Substitutions in a minibinder against an Elsinoe EthD domain-containing protein

The target was an EthD domain-containing protein from Elsinoe: MPTHDASHWTTKSRDDYVFQLLHPRSAEGNFNFDYFFNVHLQKTNDVFKPASLIQTLITRADPTTDFLVVATFIFSDEKRFRKAIDSPEGQALFADVANFSPATPTVVSGVVVREH

The starting minibinder was: MKLAPEDKVFELRMKIFGVQNEIAQLILKIDNGEATEEDRKRLRELKAELKELLKQFDPKRRKISIKGFEEGLENARRNNARIRAKKAQ

Structure prediction before any mutation:
């Protein structure tokens, strides 16, 4: 076992970064899913894919929770993600939320520290 | 676990996002003819708050944030007007 310095076993230099938007239950009935799936997510692809987006997961939250929709974006490069949201196109994505939801989502984000 | 110095900039950006989103919601409500006097007062308060938050950005980030929001808002207003016109007819 070549593990007496376990830090080198992570030869993967990639620190994946997760950016989540939790859309509140209060948007139920007024959340425009057609616009979200067919327009907004295309805009997110245009901005995020060049910025190391590797996966998008859209979750319809269980009806008993305080959330309606959870959008999860996973990036392989935190710095490229942060640069993308600094751009005019990235800032325009935030303004586009008003086109599909009457309520501001909660942002949760962070670096992936363990995979199983 | 490592704290990056840019975390404070990111936190400020997320706070600005919240204020900008509420501003956008109120502007669309006004465009739809559904805004109250309280909504208009809230909008003025939020615009003042946004101006103060933007001062905390360096000038380059401030300009980019303003431009991006203005472009995104213009698109949202145009789309909303299109939807409103179809519902009225």
């Amino acid at each position: 076992m070549p593990t007496h310095d376990a830090s080198h076993w992570t030869t993967k230099s990639r620190d994946d970064y997760v950016f989540q938007l939790l859309h509140p239950r209060s948007a139920e009935g007024n959340f425009n899913f057609d616009y979200f799936f067919n327009v907004h997510l295309q805009k997110t692809n245009d901005v995020f894919k060049p910025a190391s987006l590797i996966q998008t997961l859209i979750t319809r939250a269980d009806p008993t929770t305080d959330f309606l929709v959870v959008a999860t974006f996973i990036f392989s490069d935190e710095k490229r993600f942060r640069k993308a949201i600094d751009s005019p196109e990235g800032q325009a994505l935030f303004a586009d939320v008003a086109n599909f939801s009457p309520a501001t989502p909660t942002v949760v984000s962070g670096v992936v520290v363990r995979e199983h | 676990m490592k704290l990056a110095p840019e975390d404070k900039v990111f936190e400020l950006r997320m706070k600005i996002f919240g204020v900008q989103n509420e501003i956008a919601q109120l502007i669309l409500k006004i465009d739809n003819g559904e805004a109250t006097e309280e909504d208009r007062k809230r909008l003025r308060e939020l615009k003042a708050e946004l101006k103060e938050l933007l001062k905390q950005f360096d000038p380059k980030r401030r300009k980019i944030s303003i431009k991006g929001f203005e472009e995104g808002l213009e698109n949202a207003r145009r789309n909303n007007a299109r939807i409103r016109a179809k519902k009225a007819q």

All structures and binding effects here were computed rather than measured, and they may be mistaken.

Swapping in serine in place of the binder's Phe17 was predicted to leave a much weaker binder than the starting design, the first baseline. From helix 1, the ring had rested against target Phe94, Val97, Pro105 and Val107. No reliable bound arrangement emerged for the mutant, plausibly because a small polar side chain could not cover this hydrophobic patch.

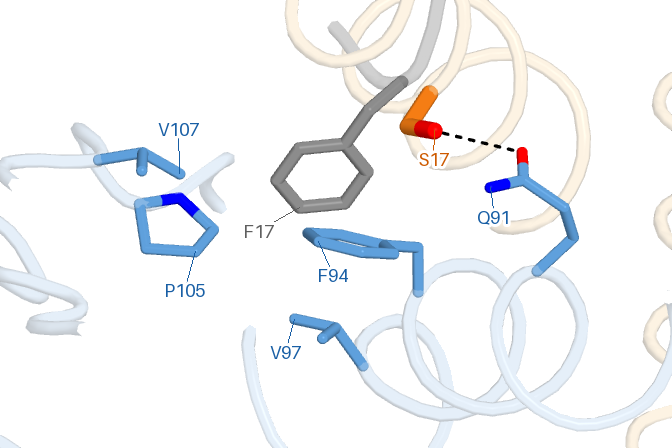
Serine in place of binder Phe17, with the old side chain gray, the new one orange, and target Gln91, Phe94, Val97, Pro105 and Val107 blue. Only one of the repeated predictions is pictured each time, with dashes for its possible hydrogen bonds; the discussion ignores those that don't recur across predictions.

Provided asparagine stood in place of the binder's Gln25, the predicted hold on the target tightened. This helix 1 residue still met target Pro102, but gave up contact with target Ala98 and a hydrogen bond to the backbone of target Ser101. Those losses did not explain the gain. The mutant became the baseline.

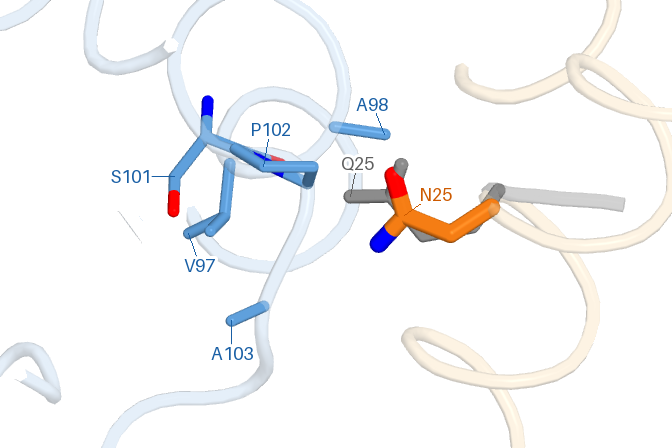
Asparagine in place of binder Gln25, with target Ala98, Ser101 and Pro102.

With leucine in place of Arg13, alanine in place of Arg61 and serine in place of Gly68, the binder was predicted to grip far worse. Leucine preserved the packing against target Ile85, Asp86 and Gln91, and serine only grazed the target. Both arginines, however, had formed salt bridges to target Asp86. Leaving that charge unpaired was a likely cost, though the substitutions were not separated.

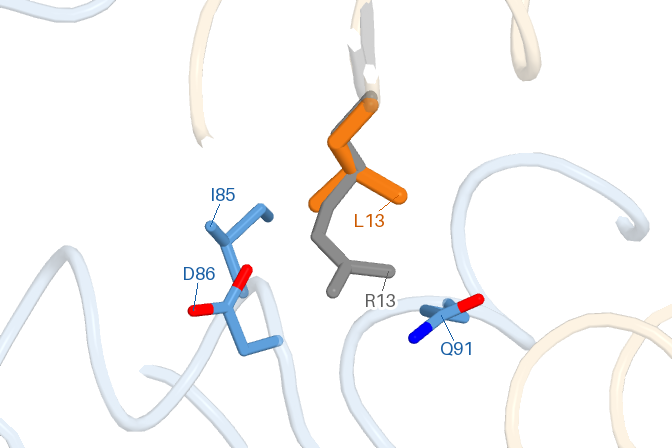
Leucine in place of binder Arg13, with target Ile85, Asp86 and Gln91.

Following the substitution of isoleucine in place of Asn21, the binder was predicted to bind more strongly. This helix 1 position traded a hydrogen bond to target Thr104 for wider packing across target Phe94, Val97 and Thr104, suggesting that the site suited a hydrophobic side chain. Nearby, binder Phe17 shifted from target Val97 and Pro105 toward Ile85 and Gln91. Ile21 joined the baseline.

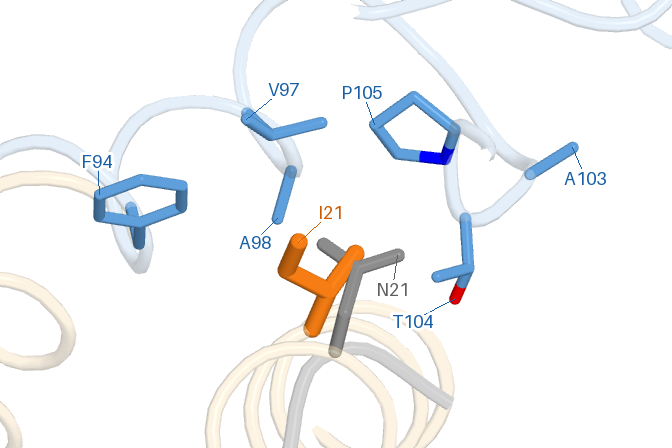
Isoleucine in place of binder Asn21, with target Phe94, Val97 and Thr104.

For the mutant with leucine in place of the binder's Phe17, predicted affinity declined sharply. Leucine still reached target Gln91 and Phe94, but no longer Ile85. Hydrophobicity alone therefore seemed insufficient, and the position apparently needed the reach or flat face of the ring.

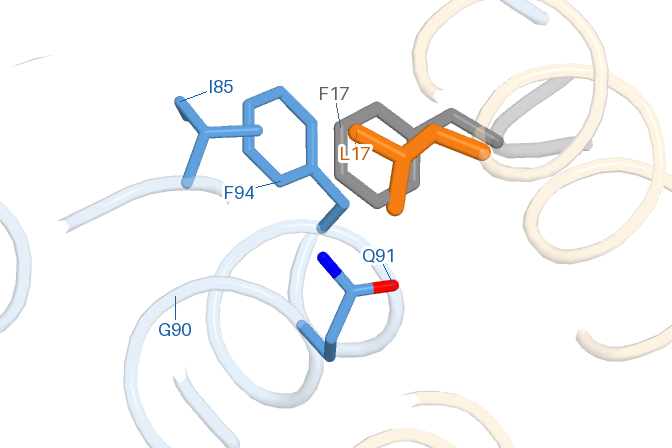
Leucine in place of binder Phe17, with target Ile85, Gln91 and Phe94.

The computed verdict on aspartate in place of the binder's Phe17, with arginine in place of Ile83, was reduced binding. Aspartate kept only target Phe94 among the ring's partners, while the arginine on helix 3 just brushed target Asn99. A carboxylate is costly to strip of water, which made position 17 the likelier cause.

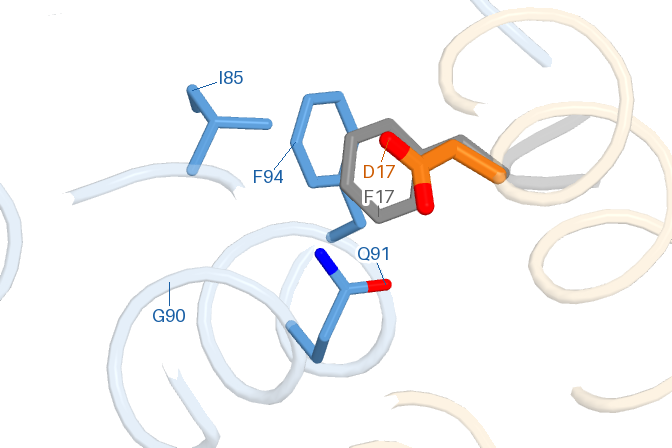
Aspartate in place of binder Phe17, with target Ile85, Gln91 and Phe94.

Swapping in isoleucine in place of Leu3, glutamine in place of Lys8 and methionine in place of Gly18 was predicted to leave the binder weaker. Positions 3 and 8 had no lasting contact with the target before or after. Methionine, on helix 1, turned a glancing contact with target Thr104 into packing, so the contacts gave no clear reason for the decline.

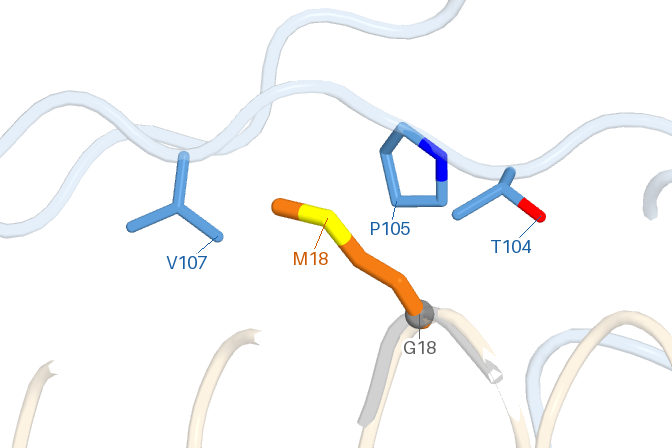
Methionine in place of binder Gly18, with target Thr104, Pro105 and Val107.

Provided the binder carried serine in place of Asn25, isoleucine in place of Gly72 and leucine in place of Ala76, its predicted hold loosened greatly. The mutant could not be placed on the target with confidence. In the baseline, Asn25 had met target Ala98, Pro102 and the Ser101 backbone, while the small helix 3 residues skimmed target Ala92, Ala95 and Asn99. Lost contacts, crowding or both may have been responsible.

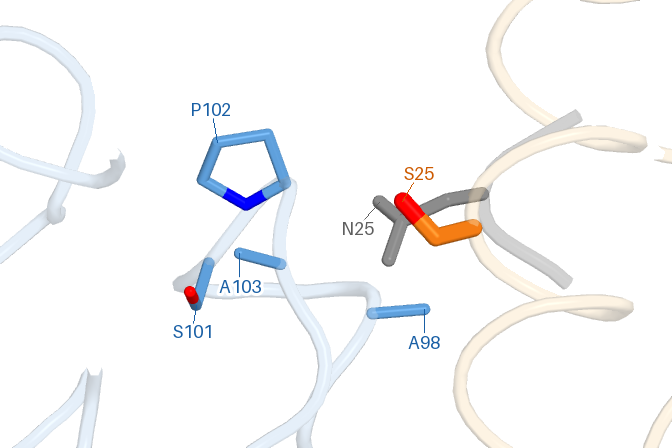
Serine in place of binder Asn25, with target Ala98, Ser101 and Pro102.

With methionine in place of Phe10, proline in place of Glu22 and glutamine in place of Asn79, the binder's modelled grip stayed about the same. Position 10 kept target Arg82 but lost Phe19 and Phe81, and position 79 exchanged a hydrogen bond to target Asn99 for packing against target Tyr35. Proline, usually disruptive in a helix, grazed target Thr104 as glutamate had. This tolerance had no obvious explanation, and the baseline was retained.

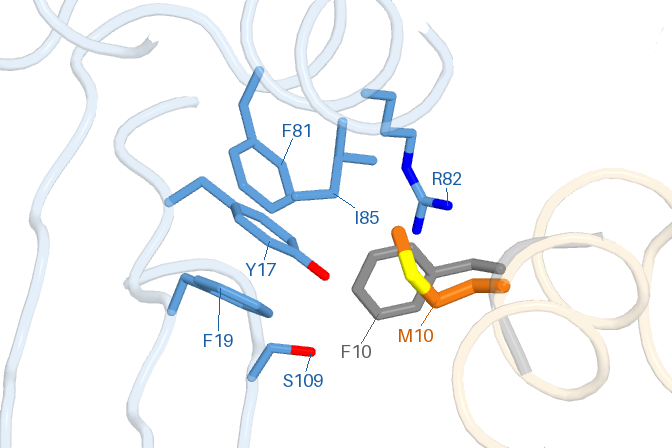
Methionine in place of binder Phe10, with target Phe19, Phe81 and Arg82.

Following the introduction of methionine in place of Gly18, valine in place of Gly68 and arginine in place of Lys87, the binder was predicted to bind more strongly. Valine, on helix 3, settled against target Pro88, Gln91 and Ala92, which glycine had scarcely reached. Methionine lay against target Thr104, and arginine made no lasting contact. Filling the space beside the glycines may have helped, although methionine had also appeared in a mutant predicted to be weaker. All three substitutions entered the baseline.

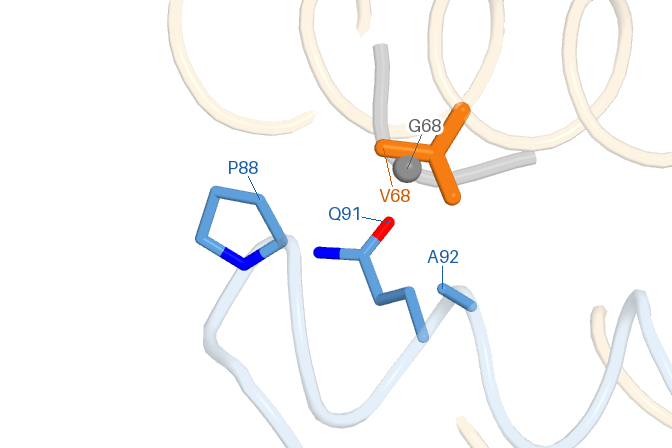
Valine in place of binder Gly68, with target Pro88, Gln91 and Ala92.

For the mutant with arginine in place of the binder's Ala76, computed affinity fell steeply. Alanine had only skimmed target Ala98 and Asn99, whereas arginine hydrogen-bonded to the backbone of the first and to the second. Meanwhile, binder Asn25 lost its packing against target Ala98. Accommodating a long, charged side chain perhaps cost more than the new bonds returned.

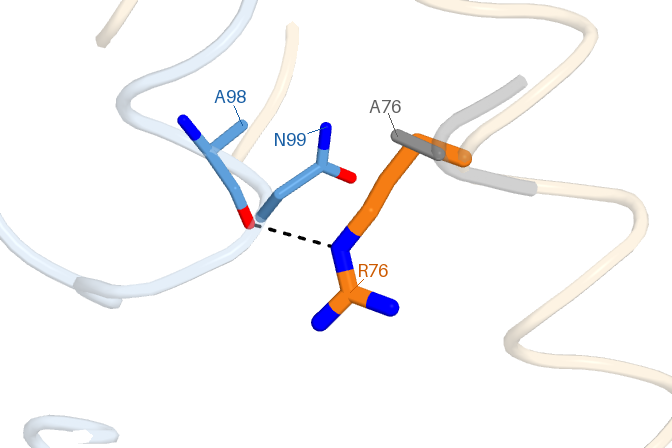
Arginine in place of binder Ala76, with target Ala98 and Asn99.

The predicted verdict on valine in place of the binder's Arg13 and tyrosine in place of Arg61 was greatly reduced binding. Valine hardly reached target Ile85 and Asp86, and tyrosine found no stable partner. The hydrogen bond to target Gln91 vanished along with the salt bridges, again suggesting that target Asp86 needed a complementary group.

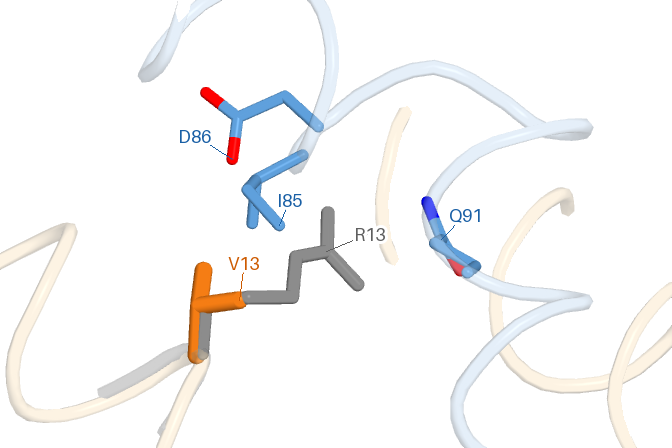
Valine in place of binder Arg13, with target Ile85, Asp86 and Gln91.

Swapping in asparagine in place of Arg13 and phenylalanine in place of Ile21 was expected to leave the binder much weaker. No dependable complex emerged. Asparagine may have been too short to reach target Asp86 and Gln91, or the ring too large for isoleucine's place among target Phe94, Val97, Thr104 and Pro105.

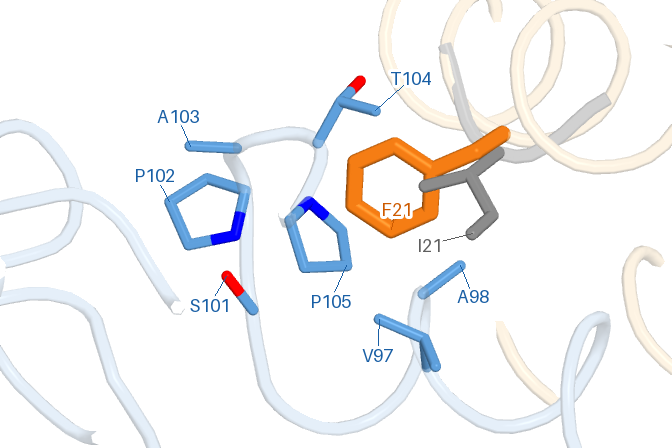
Phenylalanine in place of binder Ile21, with target Val97, Thr104 and Pro105.

Provided the binder had valine in place of Ala4 and asparagine in place of Ala76, its modelled hold tightened. Position 4, in a loop, stayed off the interface. Asn76 hydrogen-bonded to target Asn99 and the backbone of target Ala95, and binder Asn75 also gained a bond to Asn99. This compact polar network probably outweighed losing the salt bridge from binder Asp7 to target Arg82 and the contact of binder Ile21 with target Phe94. Both substitutions were carried forward.

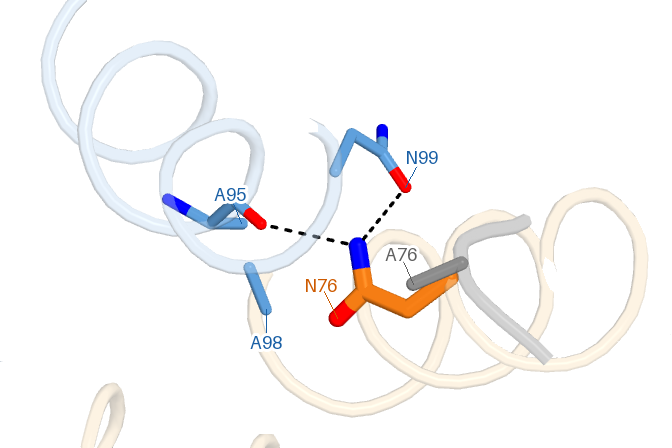
Asparagine in place of binder Ala76, with target Ala95, Ala98 and Asn99.

With glutamine back in place of Asn25, the binder was predicted to grip about the same. Asparagine had bonded to the backbone of target Ser101 and Pro102, and glutamine reached that of Ser101 and Ala103. Either amide could serve this loop, so the earlier preference seemed to depend on the surrounding residues. The baseline kept Asn25.

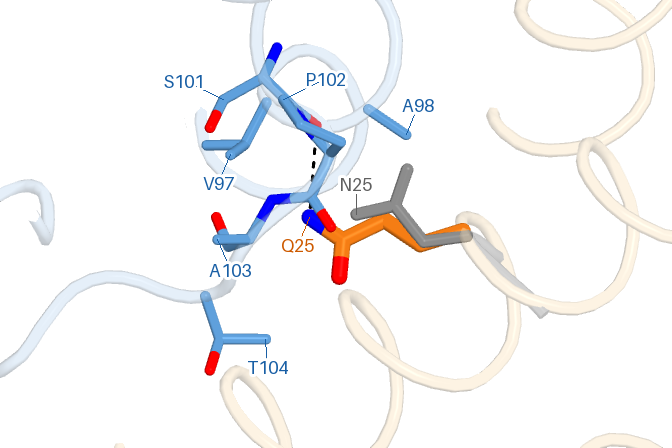
Glutamine in place of binder Asn25, with target Ser101, Pro102 and Ala103.

Following the substitution of threonine in place of Val68, the binder was expected to bind about as strongly as before. Threonine kept target Gln91 but lost packing against Pro88 and Ala92. Its similar branched shape apparently sufficed, and the baseline kept valine.

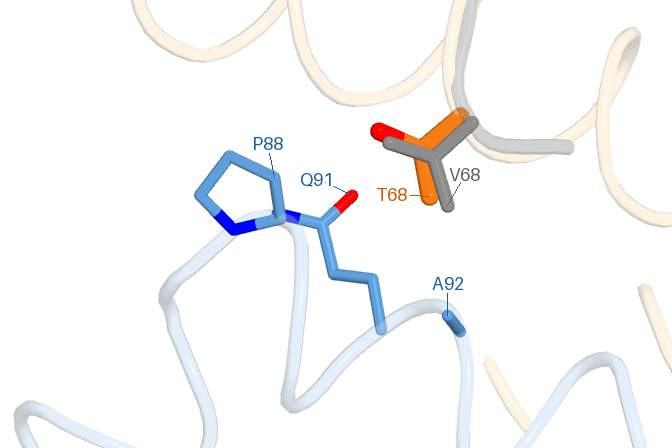
Threonine in place of binder Val68, with target Pro88, Gln91 and Ala92.

For the mutant with histidine in place of the binder's Arg13, predicted affinity held about steady. Histidine replaced the salt bridge to target Asp86 with a hydrogen bond and lay against target Ile85, Asp86 and Gln91. With binder Arg61 still present, a hydrogen-bonding partner seemed enough here. The baseline was unchanged.

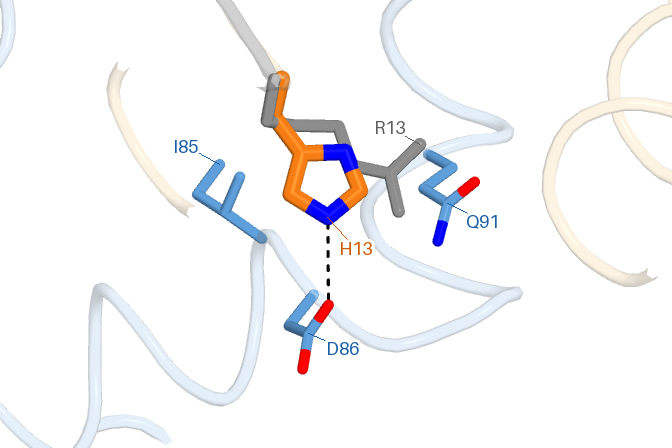
Histidine in place of binder Arg13, with target Ile85, Asp86 and Gln91.

The computed verdict on tyrosine in place of the binder's Phe10 was essentially unchanged binding. The ring stayed against target Phe81, Arg82 and Ile85, left target Phe19 and gained a hydrogen bond to target Ser109. The exchange appeared even, and phenylalanine remained in the baseline.

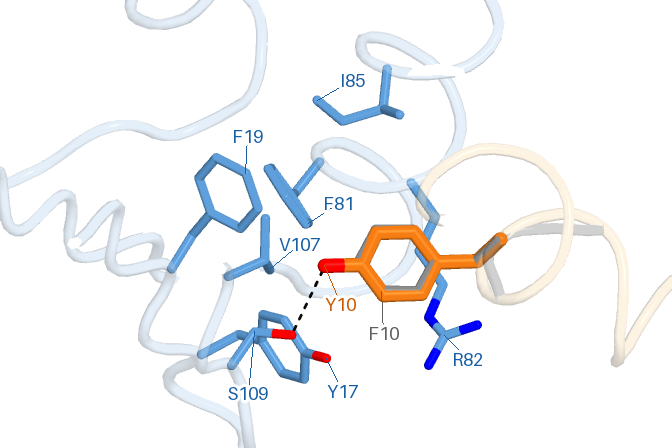
Tyrosine in place of binder Phe10, with target Phe19, Phe81, Arg82, Ile85 and Ser109.

Swapping in lysine in place of Phe10 and methionine in place of Asn76 was predicted to leave the binder far weaker. Its position on the target became uncertain. Lysine would have brought a positive charge beside target Arg82 and the hydrophobic Phe19, Phe81 and Ile85, while methionine lacked the amide that had bonded to target Ala95 and Asn99. Either could have contributed.

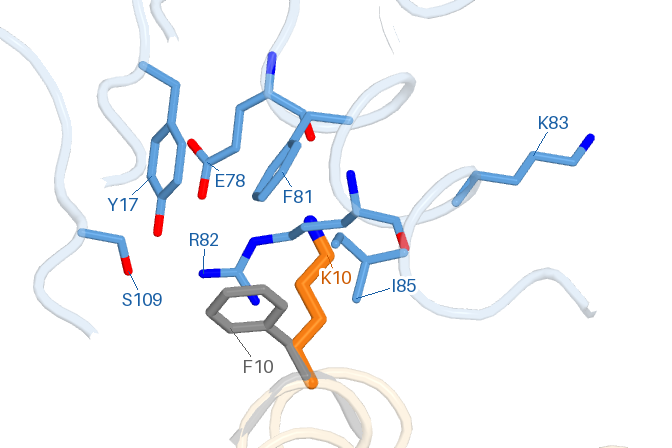
Lysine in place of binder Phe10, laid onto the baseline's pose, with target Phe81, Arg82 and Ile85.

The best design overall carried Val4, Met18, Ile21, Asn25, Val68, Asn76 and Arg87. Its interface was modelled with confidence, and it was predicted to bind far better than the start. Its sequence was: MKLVPEDKVFELRMKIFMVQIEIANLILKIDNGEATEEDRKRLRELKAELKELLKQFDPKRRKISIKVFEEGLENNRRNNARIRAKRAQ

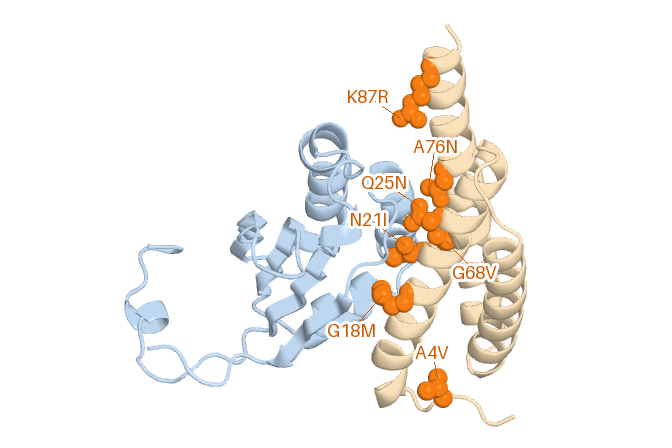
The whole final complex, with the target pale blue, the binder pale orange and the side chains that differ from the start as orange spheres.

The predictions favored a hydrophobic face on binder helix 1, formed by positions 10, 14, 17, 18 and 21, covering target Phe19, Phe81, Ile85, Phe94, Val97, Pro105 and Val107. They preferred phenylalanine at 17 and isoleucine at 21, while position 10 accepted phenylalanine, tyrosine or, in one combination, methionine. On helix 3, either valine or threonine suited position 68.

Around that face they favored well-fitted polar groups on the binder: Arg61 with arginine or histidine at 13 for target Asp86, an amide at 25 for the target backbone around Ser101, and asparagines at 75 and 76 for target Asn99. They disfavored smaller side chains at binder position 17 and arginine at 76. On the less direct evidence of combined substitutions, they also argued against leaving target Asp86 unpaired, placing lysine at binder position 10, or adding bulky nonpolar side chains at 72 and 76 or a ring at 21.